The starting design is an antibody Fv set against a sulfurtransferase from Actinomycetes. Its heavy-chain CDR-H2 lies along a largely helical part of the target, while CDR-H3 and the light chain reach neighbouring loops. All structures and effects described here are a model's predictions, unverified by experiment.

Target sequence: RALRGADEVGAGNAVVLDARAAGRYSGEHVLPTDIRSGHIPGARSAPWSENLTPDGTFLPADQLRARYRGLGVEDGADTVVYCGSGVTACHDLLALEHAGITGAALYPGSWSAWSADPSRRVATGEEPG

Starting design: VH: EVQLVESGGGLVQPGGSLRLSCAASGLLSIKDEMRWVRQAPGKGLEWVSLILSKDFIAYADSVKGRFIISRHNSKNILYLQMNSLRAEDTAVYFCARDNFETLSHVWGQGTAVTVSA VL: DIQLTQSPSFLSASVGDRVTITCRASQGVYTSLAWYQQKPGRAPKLLIYAASFLESGVPSRFSGSGSGTVFTLTISSLQPEDFATYYCQQSAFLPYTFGQGTKLEIK

Residues are numbered sequentially along each chain. Each step changes the template, meaning the best design so far.

Heavy-chain F100, in CDR-H3, only grazes target R24 and L31. Could F100E boost binding?

Prediction: Yes, it likely does. The glutamate hydrogen-bonds to target T88 and the backbone of G84 and S85. This loop appears to offer donors that suit a carboxylate and that a phenyl ring leaves unused. F100E joins the template.

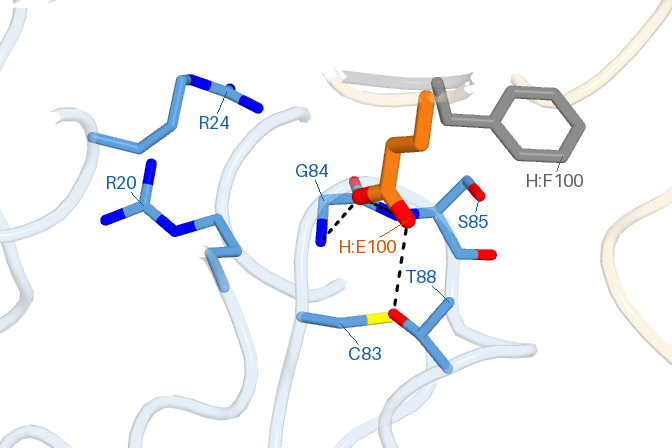
Heavy-chain F100E near target G84, S85 and T88, with the old side chain gray, the new one orange and target residues blue. In every panel, a dashed line is a polar contact in that particular model; the text follows the consensus of the predictions, so the two can differ.

Heavy-chain F56, in CDR-H2, rests against target V87, C90, H91 and L94, and heavy-chain E100 holds its new hydrogen bonds. If F56G and E100K were made together, would binding suffer?

Prediction: Yes, severely, and the model finds no reliable placement for the antibody. Glycine removes the ring and lysine reverses the charge, so either could be responsible. The template stays.

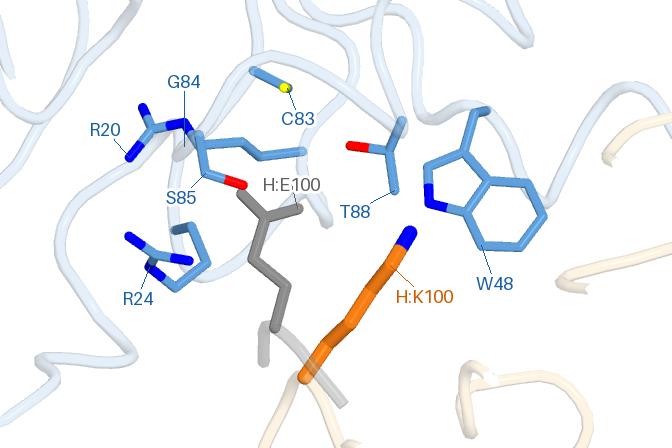
Heavy-chain E100K, laid onto the earlier design's pose, near target R20, G84, S85 and T88.

Heavy-chain K31, in CDR-H1, lies against target W48 and S49. What is the net effect of K31E?

Prediction: A net loss in binding. Glutamate keeps both neighbours and hydrogen-bonds to S49, and heavy-chain E100 adds a bond to target S85. These contacts do not explain the loss, though negative charge may be unwelcome here. The template keeps K31.

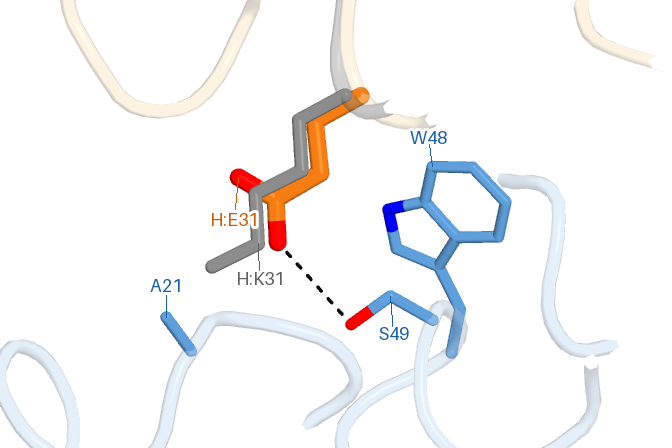
Heavy-chain K31E beside target A21, W48 and S49.

Heavy-chain F56 covers the target helix from V87 to L94, and heavy-chain L103, in CDR-H3, meets target L31 and P32. Would F56L with L103M hurt the binder's grip?

Prediction: Yes, it would weaken it greatly. L56 reaches only H91 and L94, and M103 only L31. Heavy-chain L52 also loses target T88 and H91, and heavy-chain S53 its bond to H91. A smaller side chain at 56 may unsettle CDR-H2, but the methionine could share the blame. Neither change is kept.

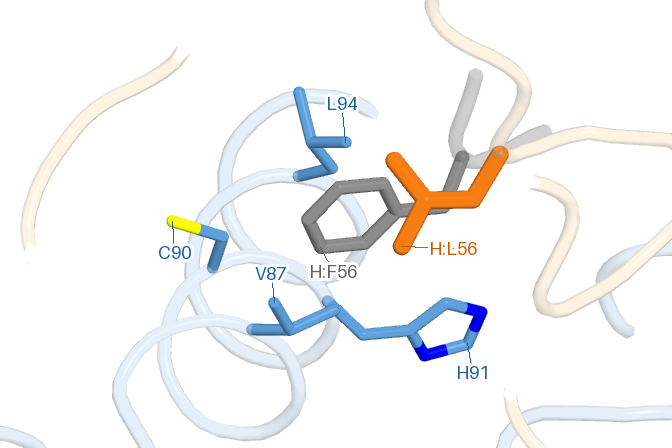
Heavy-chain F56L beside target V87, C90, H91 and L94.

Heavy-chain I30, in CDR-H1, touches target L52. Should we worry that I30R might wreck binding?

Prediction: No, it seems to leave binding about the same. Arginine gives up L52 and hydrogen-bonds to the backbone of target T53, perhaps an even trade in this setting. The template keeps I30.

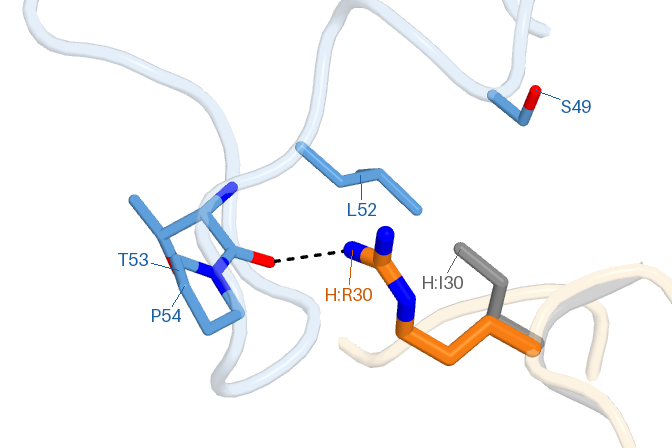
Heavy-chain I30R near target L52, T53 and P54.

Heavy-chain K31 still sits against target W48 and S49. Would the K31N variant lose grip?

Prediction: No, its grip stays much the same. Asparagine touches W48 and hydrogen-bonds to S49, as glutamate did, but carries no charge. This suggests that a positive charge is dispensable here, while a negative one costs something. The template is unchanged.

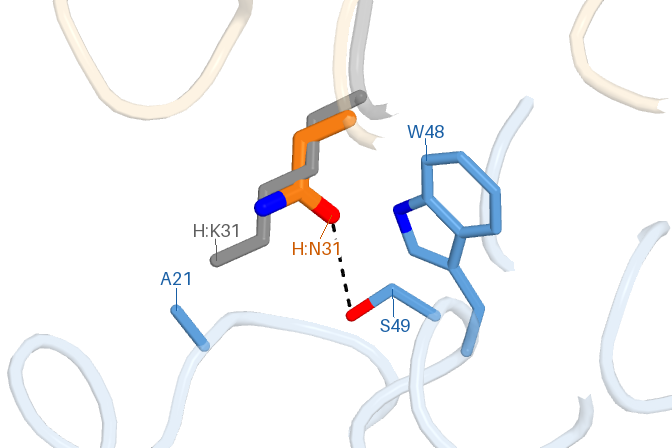
Heavy-chain K31N beside target A21, W48 and S49.

Heavy-chain K31 meets target W48 and S49, while heavy-chain F56 meets V87, C90, H91 and L94. Could K31W with F56M boost binding?

Prediction: No, the pair likely reduces it. Tryptophan extends to target R20 and A21, heavy-chain I30 gains W48 and S49, and heavy-chain E100 bonds to the G86 backbone. However, M56 misses V87 and C90, and heavy-chain L52 loses T88. The echo of F56L points toward the missing ring, without clearing the tryptophan. Both changes are dropped.

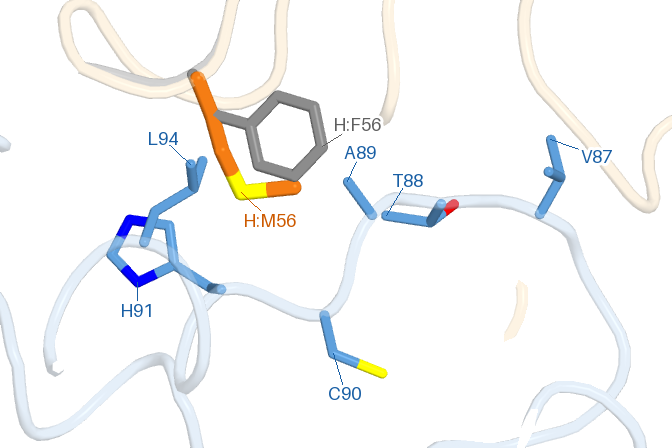
Heavy-chain F56M beside target V87, C90, H91 and L94.

Heavy-chain E100 bonds to target G84, S85 and T88. If E100L alone were made, would binding suffer?

Prediction: Yes, badly, and the model cannot settle on a bound arrangement. Leucine's side chain accepts no hydrogen bonds, which supports a key role for the carboxylate, though the original phenylalanine managed a pose without one. E100 stays.

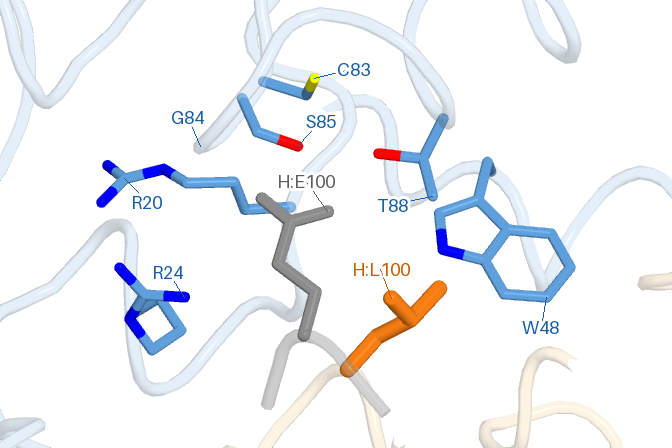
Heavy-chain E100L near target G84, S85 and T88.

Light-chain Y30, in CDR-L1, leans on target P108 and G109. What is the net effect of Y30N?

Prediction: Essentially none. The shorter asparagine only brushes those residues, so the ring's contact probably contributes little. The template retains Y30.

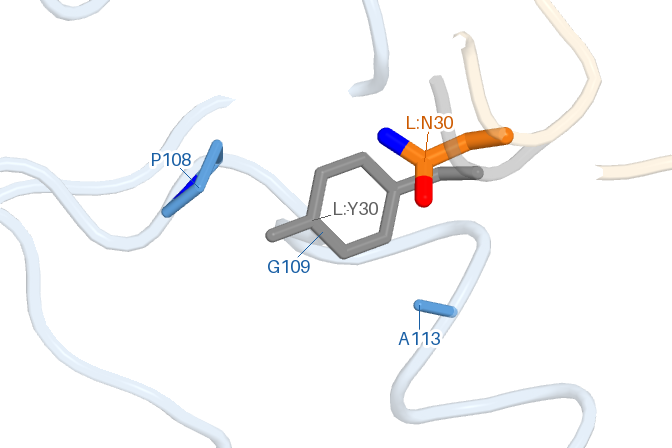
Light-chain Y30N near target P108, G109 and A113.

Heavy-chain S53, in CDR-H2, touches target L52 and hydrogen-bonds to H91, and heavy-chain L103 contacts target L31 and P32. Would S53D with L103Y hurt the binder's grip?

Prediction: Yes, it would weaken binding. Aspartate preserves serine's contacts, while tyrosine loses P32. The cost might come from a charge beside target L52, a poorly fitting ring at 103, or both. Neither change is kept.

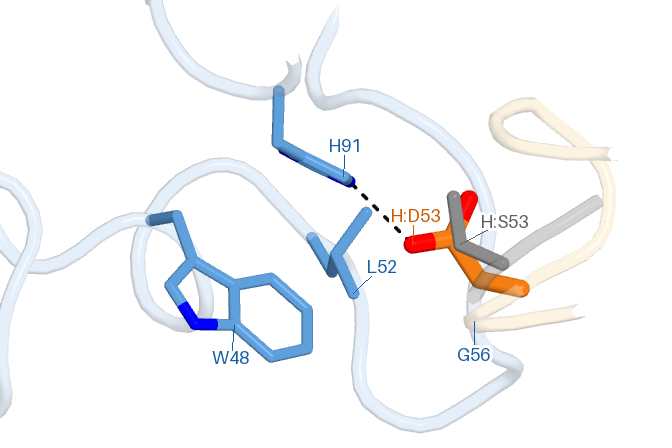
Heavy-chain S53D among target W48, L52, G56 and H91.

Heavy-chain S53 thus retains its contact with target L52 and its bond to H91. Is there reason to fear that S53A might wreck binding?

Prediction: No, it should enhance it. Alanine forfeits the hydrogen bond but nestles against target W48 as well as L52. Elsewhere, heavy-chain F56 loses target L94, and heavy-chain E101 loses A21. A small nonpolar group apparently suits this greasy spot well enough to outweigh those losses. S53A joins the template.

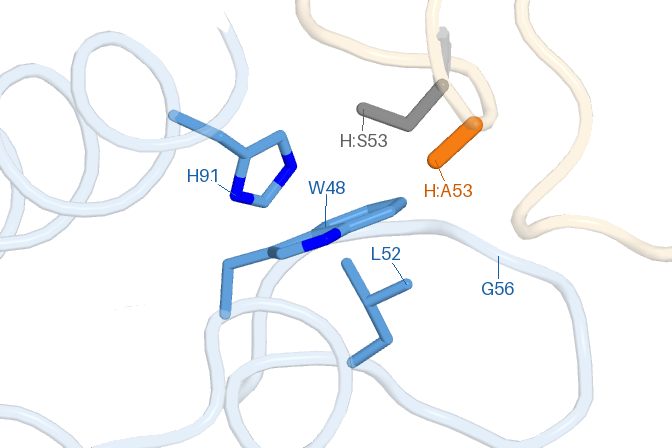
Heavy-chain S53A among target W48, L52, G56 and H91.

In this updated template, heavy-chain I30 still touches target L52. Would an I30R variant now lose grip?

Prediction: Yes, its grip would loosen. Arginine again bonds to the target T53 backbone and also touches P54, so the contacts offer no clear explanation. A change that is neutral in one template can apparently be costly in another. I30R is left out.

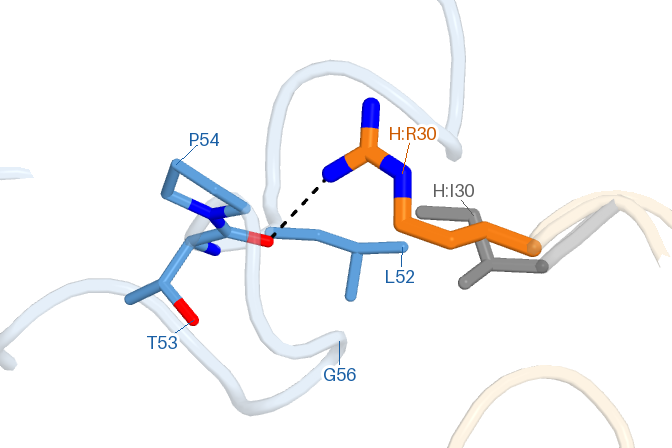
Heavy-chain I30R near target L52, T53, P54 and G56.

Heavy-chain I30 meets target L52, and light-chain A92, in CDR-L3, skims target S85. Could heavy-chain I30L with light-chain A92N boost binding?

Prediction: Yes, the pair likely does. Leucine trades L52 for target G56, and asparagine lies loosely near S85, G86 and P108. Both may simply fit their surroundings better, but these modest contacts do not show which matters. Both enter the template.

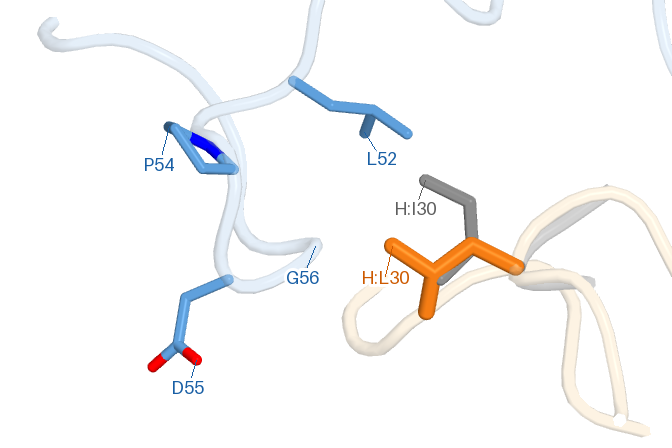
Heavy-chain I30L near target L52, P54, D55 and G56.

Light-chain N92 makes only glancing contact with target S85, G86 and P108. If N92Y were made, would binding suffer?

Prediction: Yes, greatly. Tyrosine presses against P108 and bonds to the G109 backbone, while light-chain Y30 leaves those residues for target S112. Heavy-chain F56 gains contact with V87. Despite the added contacts, the large ring may crowd the light-chain loops. N92 stays.

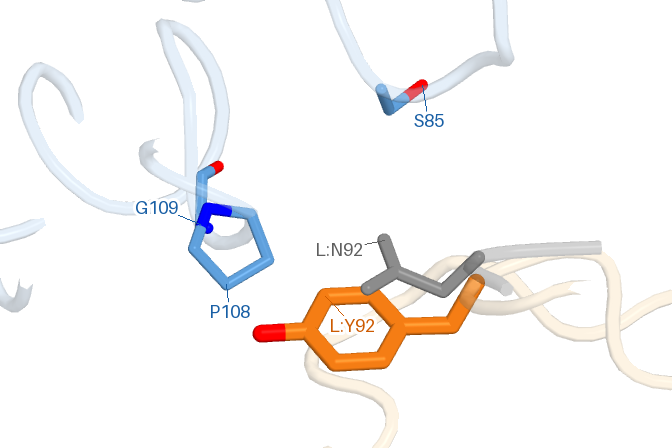
Light-chain N92Y near target S85, P108 and G109.

Light-chain N92 hovers by target S85, G86 and P108, and light-chain Y96, also in CDR-L3, rests on target V87. What is the net effect of N92L with Y96W?

Prediction: A large net loss in binding. Leucine only brushes P108, and tryptophan keeps V87. Heavy-chain D55 gains a bond to target H91, while heavy-chain E101 loses its packing against R24. Added bulk in CDR-L3 may shift the fit, but either change could be the cause. Neither is kept.

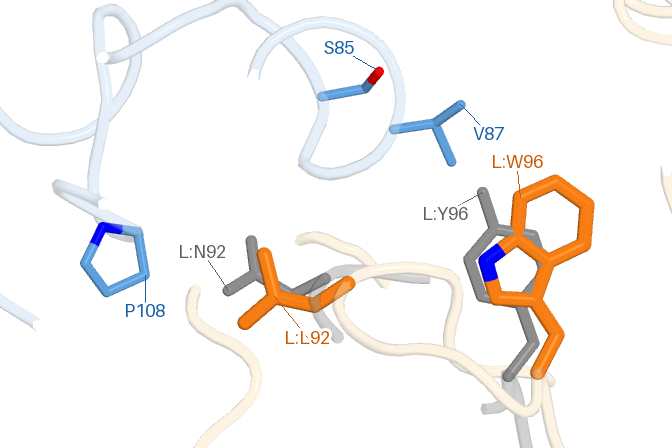
Light-chain N92L and Y96W near target S85, V87 and P108.

The best design overall carries heavy-chain I30L, S53A and F100E with light-chain A92N. It is predicted to bind far better than the start, with a confidently modelled interface.

Final design: VH: EVQLVESGGGLVQPGGSLRLSCAASGLLSLKDEMRWVRQAPGKGLEWVSLILAKDFIAYADSVKGRFIISRHNSKNILYLQMNSLRAEDTAVYFCARDNEETLSHVWGQGTAVTVSA VL: DIQLTQSPSFLSASVGDRVTITCRASQGVYTSLAWYQQKPGRAPKLLIYAASFLESGVPSRFSGSGSGTVFTLTISSLQPEDFATYYCQQSNFLPYTFGQGTKLEIK

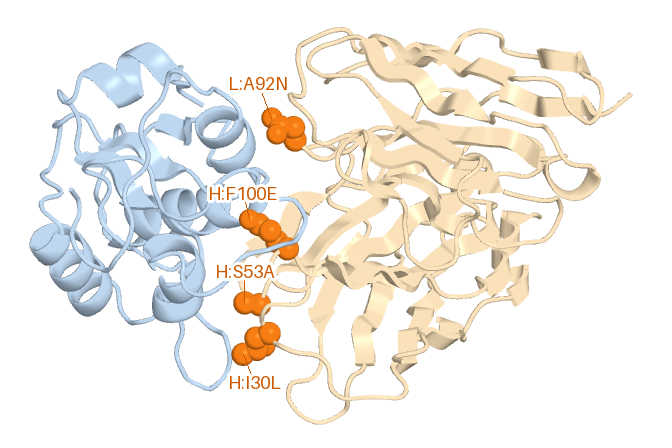
The whole final complex, with the target pale blue, the binder pale orange and side chains that differ from the start as orange spheres.

For this target, the predictions favor a carboxylate at heavy-chain 100, bonding to the target's G84 backbone and T88, and a small nonpolar residue at heavy-chain 53, against target W48 and L52. They also favor keeping heavy-chain F56 on the helix bearing C90, H91 and L94, and heavy-chain L103 on target L31 and P32, although these were only replaced in paired changes. Heavy-chain L30 and light-chain N92 are favored as a pair. Heavy-chain 31 accepts lysine or asparagine, and light-chain 30 tyrosine or asparagine.

Other contacts persist but are never changed alone: heavy-chain L52 against target W48, T88 and H91, heavy-chain K54 and D55 bonding to the G56 and F58 backbone, the salt bridge from heavy-chain E101 to R24, and light-chain aromatics on T33, V87 and P108.

The predictions argue against nonpolar residues, and probably lysine, at heavy-chain 100, glutamate at heavy-chain 31, arginine at heavy-chain 30 once A53 is present, and a bulky ring at light-chain 92. Extra hydrogen bonds alone are a poor guide, since several variants gain them and are still predicted to bind less well.